# Editing a nanobody against a Roseobacter DUF3775 protein

The target is a DUF3775 domain-containing protein from Roseobacter.

Target sequence: MLEISTRKIARVILLTREYGPDSVNLSDYISGLNDDEKASLVALMWVGRDSFDVSELEYAKEEARREASAPTENYLSGIPGLAEHLENGLDLLGIDVTDVEDNL

Starting nanobody, numbered sequentially along the chain: QVQLQESGGGLVQAGGSLRLSCTASGRISIIDLVGWFRQAPGKEREFVATVTWFAGSTDYADSVKGRFTISRDNAKNTVYLQMNSLKPEDTAVYYCAALHIWARSPDEEYDYWGQGTQVTVSS

In silico complex, binder last:
């Protein structure tokens, strides 16, 4: 299961679309997440871009926790289509964030 | 670290078939996807096909769609390229390559490469 709330995922998507994936606004928000939330965010993106199947989410989270030498916000800022990947991941998991996105 | 070993190349007449294999060893948990690339003499290396290591999704160059099929055998850590309806234009050295899961896009240079296997299609 994801160890990050749907509200926080929706915020990342919104910031990515409003300011771009390489913005200070997005990187500041991501840098404030805890390690479990960061790992879930990376794993969700990997599922959304089809690197892992939905059934492999826990395996993807384990790999995301494995030491990457760069901070999560720096890694994600370089991902083309970050918002789309996160939305695809949510769709594949059956998570609807429409109401949450409307109330941000 | 990942090692890749290609096999299955050879000489075949136009219209024929070959099946290439790429066996991965080492730390396969870090592989995002495996691709086949080819390079003919005097030409640039070109993309042929990819499959995502864990999810199994495939993609193909337009020049090979309908003729080539990429697949994966999880039990053998091996990726296959089935090449049917071969043409002289398919003559090339075929390379297997793997992209690291932490790469930011498939447009990055692939991290691991095999030594290549020659495919020659005679008219």
């Amino acid at each position: 299961m994801l160890e990050i709330s749907t509200r926080k995922i929706a915020r990342v998507i919104l910031l990515t679309r409003e300011y771009g994936p390489d913005s200070v606004n997005l990187s500041d928000y991501i840098s404030g997440l805890n390690d479990d939330e960061k790992a879930s965010l990376v794993a969700l993106m990997w599922v959304g871009r089809d690197s892992f199947d939905v059934s492999e989410l826990e395996y993807a989270k384990e790999e995301a926790r494995r030491e990457a030498s760069a901070p999560t916000e720096n890694y994600l800022s370089g991902i083309p289509g970050l918002a789309e990947h996160l939305e695809n991941g949510l769709d594949l998991l059956g998570i609807d964030v429409t109401d949450v996105e409307d109330n941000l | 670290q990942v090692q890749l070993q290609e096999s299955g190349g050879g000489l075949v007449q136009a219209g024929g078939s070959l099946r290439l294999s790429c066996t991965a060893s080492g730390r396969i948990s870090i592989i995002d996807l495996v691709g086949w690339f080819r390079q003919a003499p005097g030409k640039e290396r070109e993309f042929v096909a990819t499959v995502t290591w864990f999810a199994g999704s495939t993609d193909y160059a337009d020049s090979v769609k309908g003729r080539f099929t990429i697949s994966r055998d999880n039990a053998k850590n091996t990726v296959y390229l089935q090449m049917n309806s071969l043409k002289p234009e398919d003559t090339a050295v075929y390379y297997c390559a793997a992209l690291h899961i932490w790469a930011r896009s498939p447009d990055e240079e692939y991290d691991y490469w095999g030594q290549g296997t020659q495919v020659t299609v005679s008219s």

Every structure and binding effect described here is computed, not measured.

## Round 1: R27K/F54P/S57D

The nanobody's R27, in CDR1, sits near the target's like-charged R66. In CDR2, F54 rests on target F52, E56 and Y59, and S57 hydrogen-bonds to target D50.

Predicted binding is sharply reduced, and no reliable pose emerges. Proline removes an aromatic surface and aspartate would face another acid, though neither can be blamed individually.

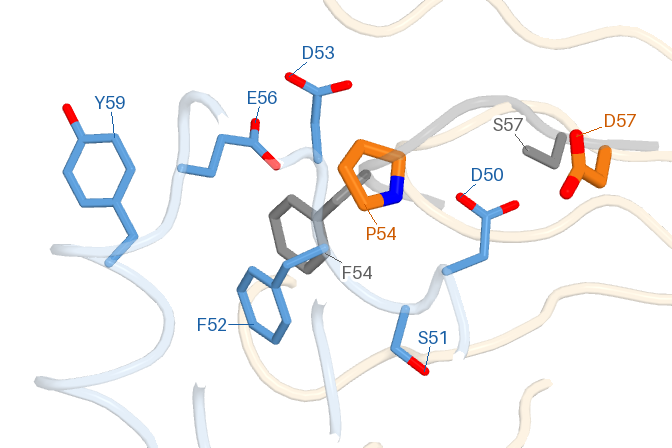
F54P and S57D near target D50, F52 and Y59, with old side chains gray, new ones orange and target residues blue. Only one of the repeated predictions is pictured each time, with dashes for its possible hydrogen bonds; the text goes by what most predictions agree on, which may be fewer bonds.

## Round 2: T52I

The nanobody's T52, in CDR2, hydrogen-bonds to the backbone of target D50.

With isoleucine, the design is predicted to bind more weakly. The new side chain lies against target D50 and S51 but has no hydroxyl, and greasy contact is probably poor compensation on this polar loop.

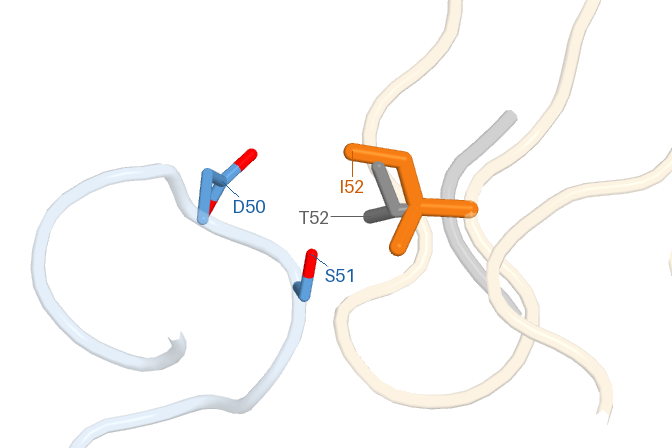
T52I beside target D50 and S51.

## Round 3: T52I/F54Y/A55S

In CDR2, T52 bonds to the target's D50 backbone, A55 leans on D50, and F54 covers target F52, E56 and Y59.

The combination is inferior by the score. S55 hydrogen-bonds to target D50 and Y54 touches S51, F52 and E56, but I52 only grazes D50. Since T52I is unfavorable alone, this says little about its companions.

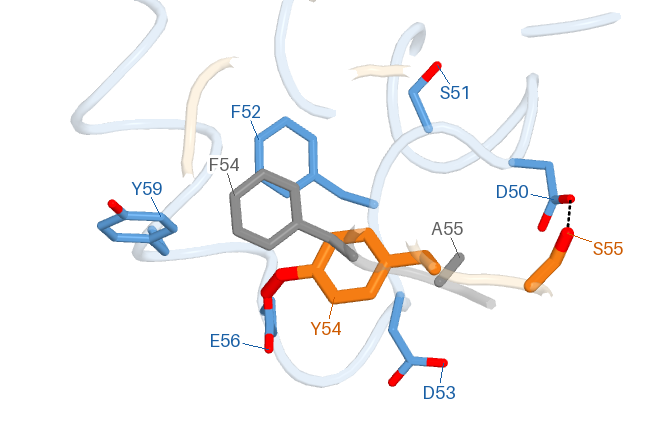
F54Y and A55S with target D50 to D53, E56 and Y59.

## Round 4: D32G

The nanobody's D32, in CDR1, forms a salt bridge with target R49 and a hydrogen bond to target S51.

The modelled interface improves, and this design becomes the incumbent. G32 makes no lasting contact, while nanobody S57 settles against target D50 and S105 leaves target P80. These contacts do not explain the gain. Perhaps the aspartate cost more to strip of water than its bonds repaid.

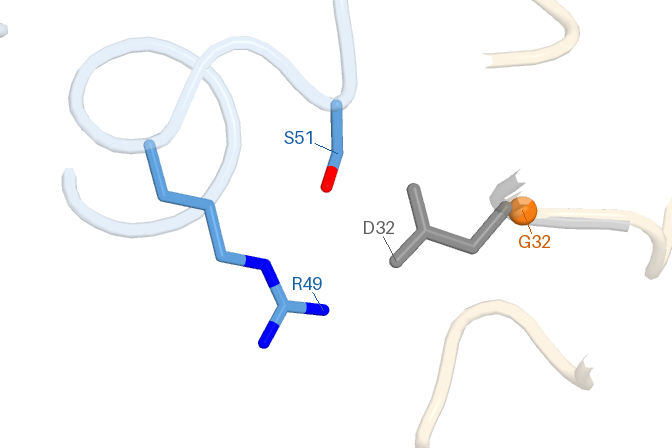
D32G near target R49 and S51.

## Round 5: F54Y/R104L/P106F

The nanobody's F54 sits on target F52, E56 and Y59. In CDR3, R104 lies along target Y75, G78 and I79 and hydrogen-bonds to the Y75 backbone, while P106 has no consistent partner.

This variant is predicted to bind more tightly, so all three edits join D32G in the incumbent. Y54 keeps target F52 and Y59, L104 covers the same patch as the arginine, and F106 reaches target R49. Nanobody A55 trades its contact with target D50 for a backbone hydrogen bond to S51, and S105 returns to P80. An aromatic ring suits an arginine neighbor, but the credit cannot be divided here.

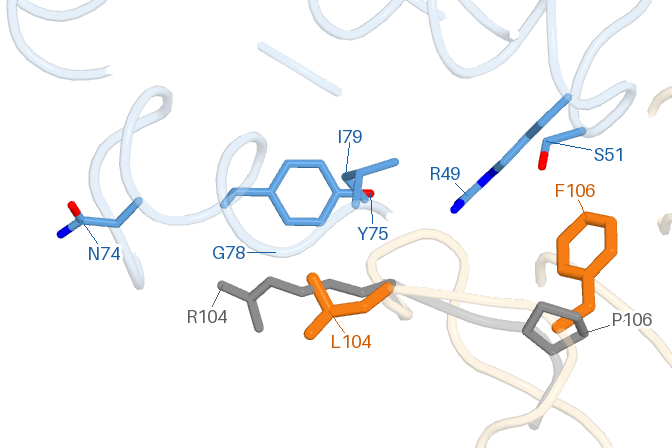
R104L and P106F with target R49, Y75, G78 and I79.

## Round 6: A55I

The nanobody's A55 touches target F52, and its backbone bonds to that of target S51.

Isoleucine is expected to hurt considerably. It contacts target D50, F52 and D53, but the backbone bond disappears, and nanobody T52 and S57 both lose D50. The branched side chain seems to pry CDR2 out of position.

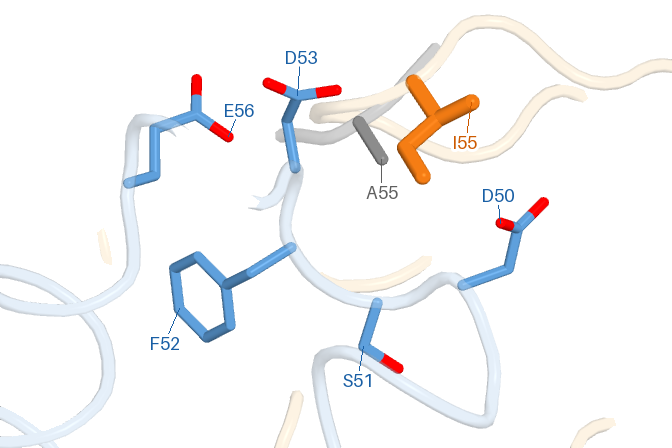
A55I against the target loop from D50 to D53.

## Round 7: I30N/W102R/A103L

In CDR1, I30 brushes target E63. In CDR3, W102 nestles among target V42, W46, A64, E67 and Y75, and A103's backbone hydrogen-bonds to target R49.

The modelled interface deteriorates severely, leaving no trustworthy pose. Putting a charge into tryptophan's largely hydrophobic pocket is a plausible cause, though the other edits may contribute.

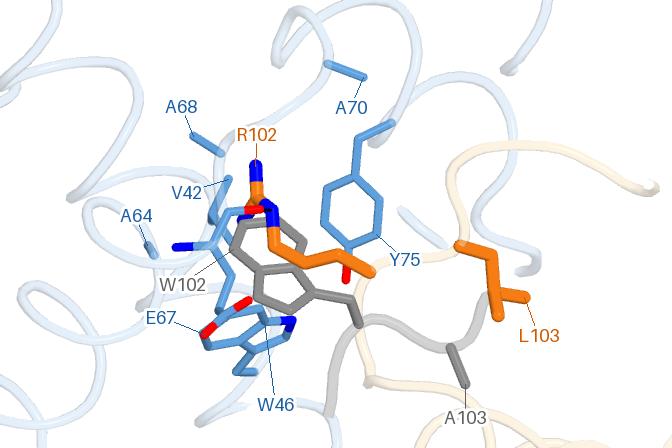
W102R and A103L with target V42, W46, A64 and Y75.

## Round 8: Y54D/W102Y/F106S

These edits replace nanobody aromatics: Y54 on target F52 and Y59, W102 in the pocket by target W46, and F106 on target R49.

Predicted binding falls steeply, and the nanobody cannot be placed with confidence. Every replacement is smaller, so the combined loss of packing may be responsible. Tyrosine at 102 cannot be judged separately.

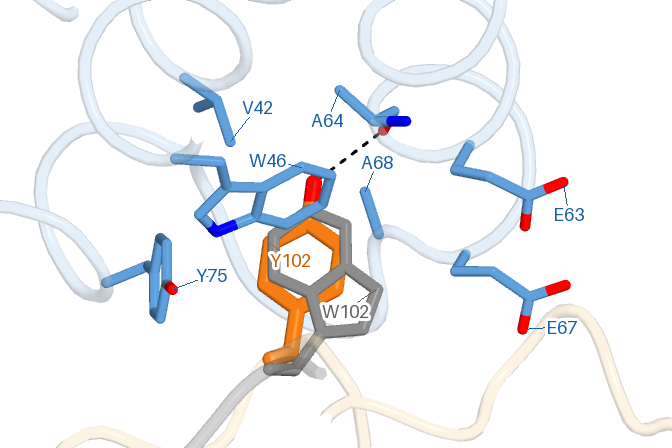
W102Y among target V42, W46, A64 and Y75.

## Round 9: A55G

The nanobody's A55 rests on target F52 while pairing with the S51 backbone.

The glycine variant is inferior to the incumbent by the score. The backbone bond survives, but the F52 contact goes. Nanobody L104 also loses target I79, and R27 approaches target R66. Alanine's methyl group probably supplies packing and steadies the loop without crowding it.

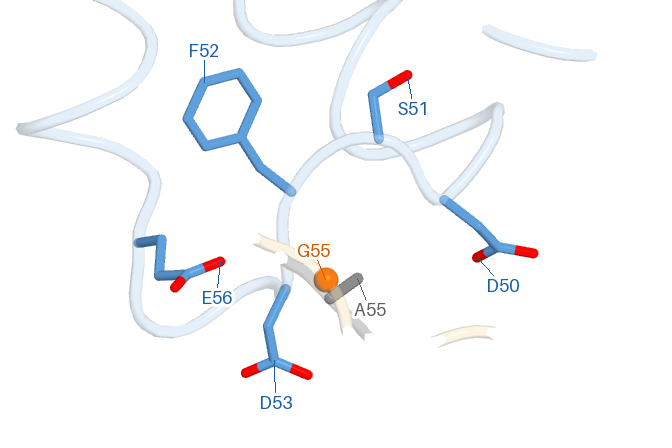
A55G next to target S51 and F52.

## Round 10: Y54R/A55R/S57R

Along CDR2, Y54 contacts target F52 and Y59, A55 meets target S51 and F52, and S57 touches target D50.

The design is predicted to bind far more weakly. Yet salt bridges do form: R54 with target E56, R55 with D50 and D53, and R57 with D50. The backbone bond to S51 is lost, suggesting that exposed charge pairs cannot replace a close fit.

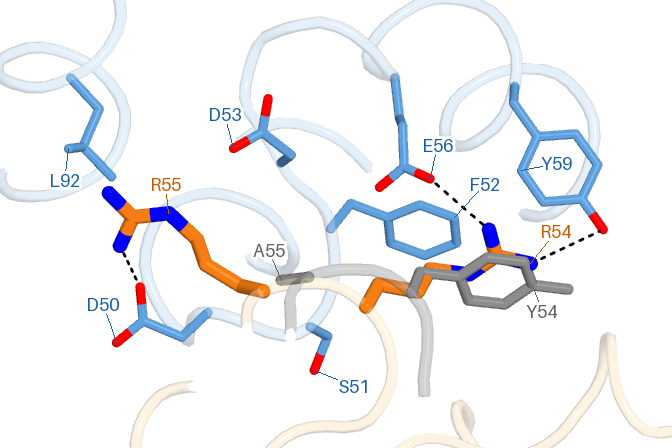
A55R and Y54R with target D50, F52, D53 and E56.

## Round 11: S29W/I30S/Y54L

In CDR1, S29 skims target Y59 and I30 skims target E63. CDR2's Y54 sits against target F52 and Y59.

Together, the edits are expected to hurt badly. W29 only brushes target Y59, E63 and R66, and S30 finds no steady partner. L54 touches target F52, E56 and Y59, but nanobody A55 loses its bond to S51. Leucine may match this aromatic patch less well than a ring, although the CDR1 edits cloud the comparison.

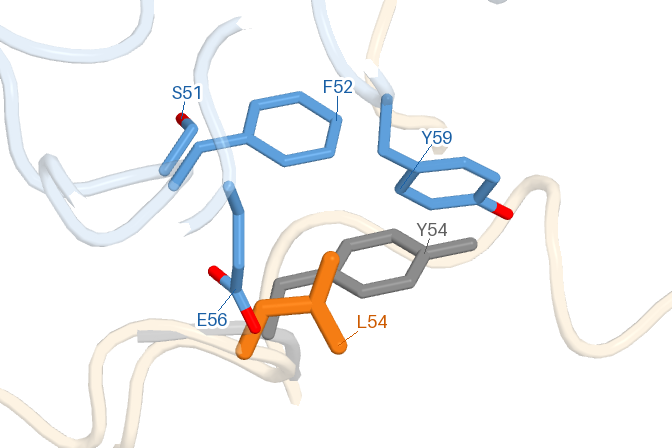
Y54L with target S51, F52, E56 and Y59.

## Round 12: S57N/L104E/S105I

The nanobody's S57 touches target D50, L104 covers target Y75, G78 and I79, and S105 meets target P80.

Predicted binding is greatly reduced. E104 and I105 keep the same neighbors, and N57 bonds to the target's D50 backbone, but nanobody T52 and A55 lose their hydrogen bonds. A displaced CDR2, an acid on a nonpolar patch, or both could be responsible.

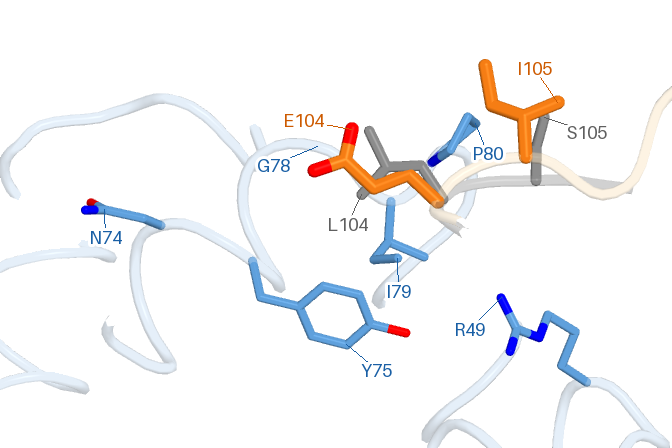
L104E and S105I near target Y75, G78, I79 and P80.

## Round 13: Y54N/W102I/L104D

The nanobody's Y54 lies on target F52 and Y59, W102 fills the pocket by target W46, and L104 spans target Y75, G78 and I79.

The result is far inferior by the score. N54 retains only target F52, I102 only E67, and D104 only G78, while A55 loses its bond to S51. Giving up so much hydrophobic contact likely explains the drop.

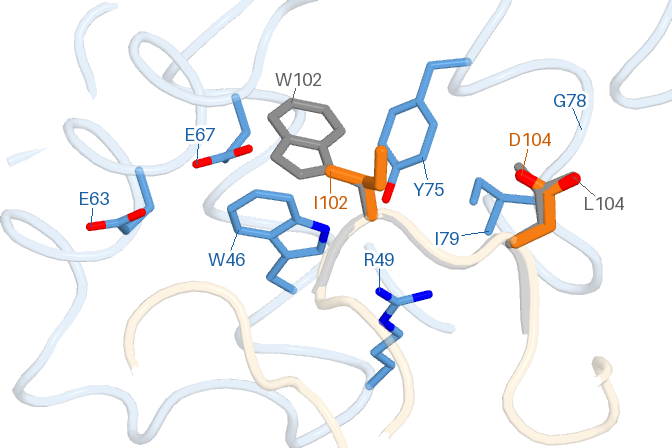
W102I and L104D with target W46, E67, Y75 and G78.

## Round 14: F106I

The nanobody's F106 lies against target R49.

With this edit, the modelled interface deteriorates. I106 still touches R49, but nanobody T52 and A55 lose their bonds to target D50 and S51, although S57 gains one to D50. A flat ring may support the arginine, and the target loop that follows it, better than a branched chain.

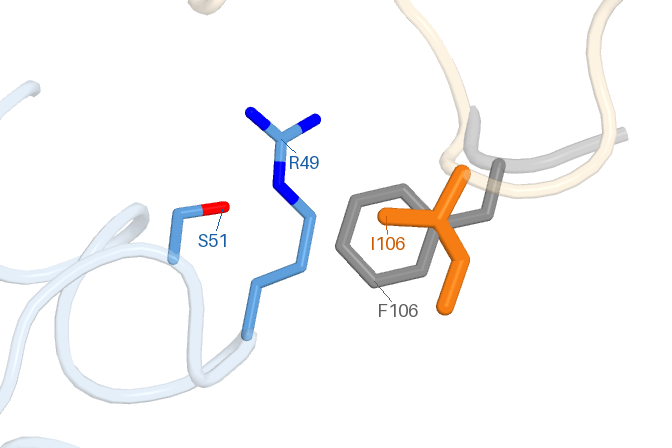
F106I beside target R49 and S51.

## Round 15: Y54F/I101E/F106R

The nanobody's Y54 contacts target F52 and Y59, and F106 contacts target R49. In CDR3, I101 presses on target W46 and F52, with its backbone bonded to R49.

This variant is predicted to bind much more weakly and has no dependable pose. Earlier designs docked with F54, so suspicion falls on the new charges: glutamate against aromatic rings, and arginine beside target R49.

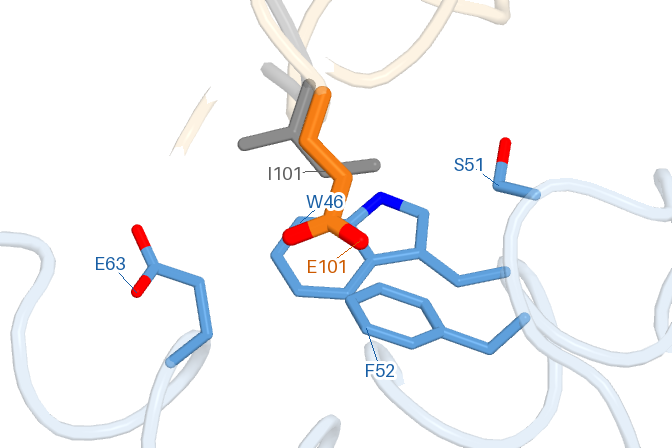
I101E near target W46 and F52, with the variant laid onto the earlier design's pose.

## Round 16: L104S

The nanobody's L104 rests on target Y75, G78 and I79.

Predicted binding is essentially unchanged, and the incumbent keeps leucine. S104 makes only glancing contact with that patch and with target R49 and P80, so leucine's packing appears to add little.

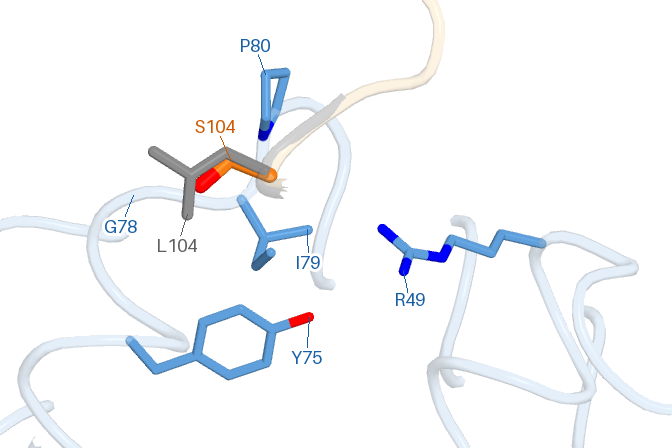
L104S with target R49, Y75, G78, I79 and P80.

## What this target wants from a binder

The best design comes from round 5 and carries D32G/F54Y/R104L/P106F. It has a confidently modelled interface and is predicted to bind much more tightly than the starting nanobody.

Final sequence: QVQLQESGGGLVQAGGSLRLSCTASGRISIIGLVGWFRQAPGKEREFVATVTWYAGSTDYADSVKGRFTISRDNAKNTVYLQMNSLKPEDTAVYYCAALHIWALSFDEEYDYWGQGTQVTVSS

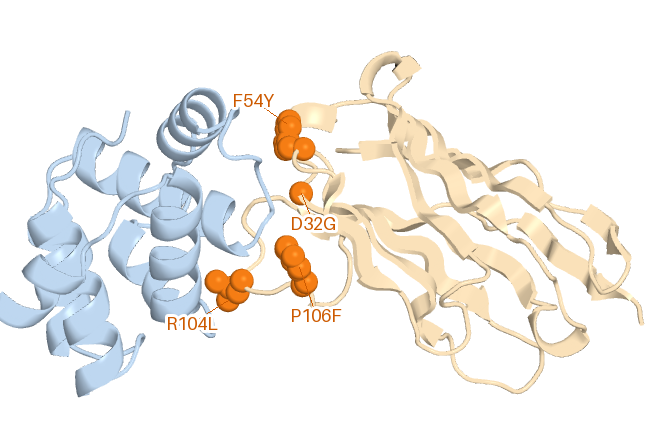
The final complex, target pale blue and nanobody pale orange, with side chains that differ from the start as orange spheres.

In CDR3, the predictions favor hydrophobic I101 against target W46 and F52, and large, aromatic W102 in the mostly helical pocket around target V42, W46, A64 and Y75. Both were changed only alongside other edits, so their importance is inferred. Target R49 bonds to the backbone of nanobody residues 101 and 103, and phenylalanine suits it better than isoleucine at 106. Position 104 accepts leucine or serine.

In CDR2, they favor a close fit to the target's D50 to F52 loop: T52 for its hydrogen bond, alanine at 55 over glycine or isoleucine, and a small serine at 57. An aromatic at 54 covers target F52 and Y59. In CDR1, glycine at 32 is preferred to the salt-bridging aspartate.

The predictions argue against crowding CDR2, lining it with arginines, or shrinking several aromatics together. Combinations that put a charge at nanobody positions 101 or 102, or an acid at 104, also fare poorly.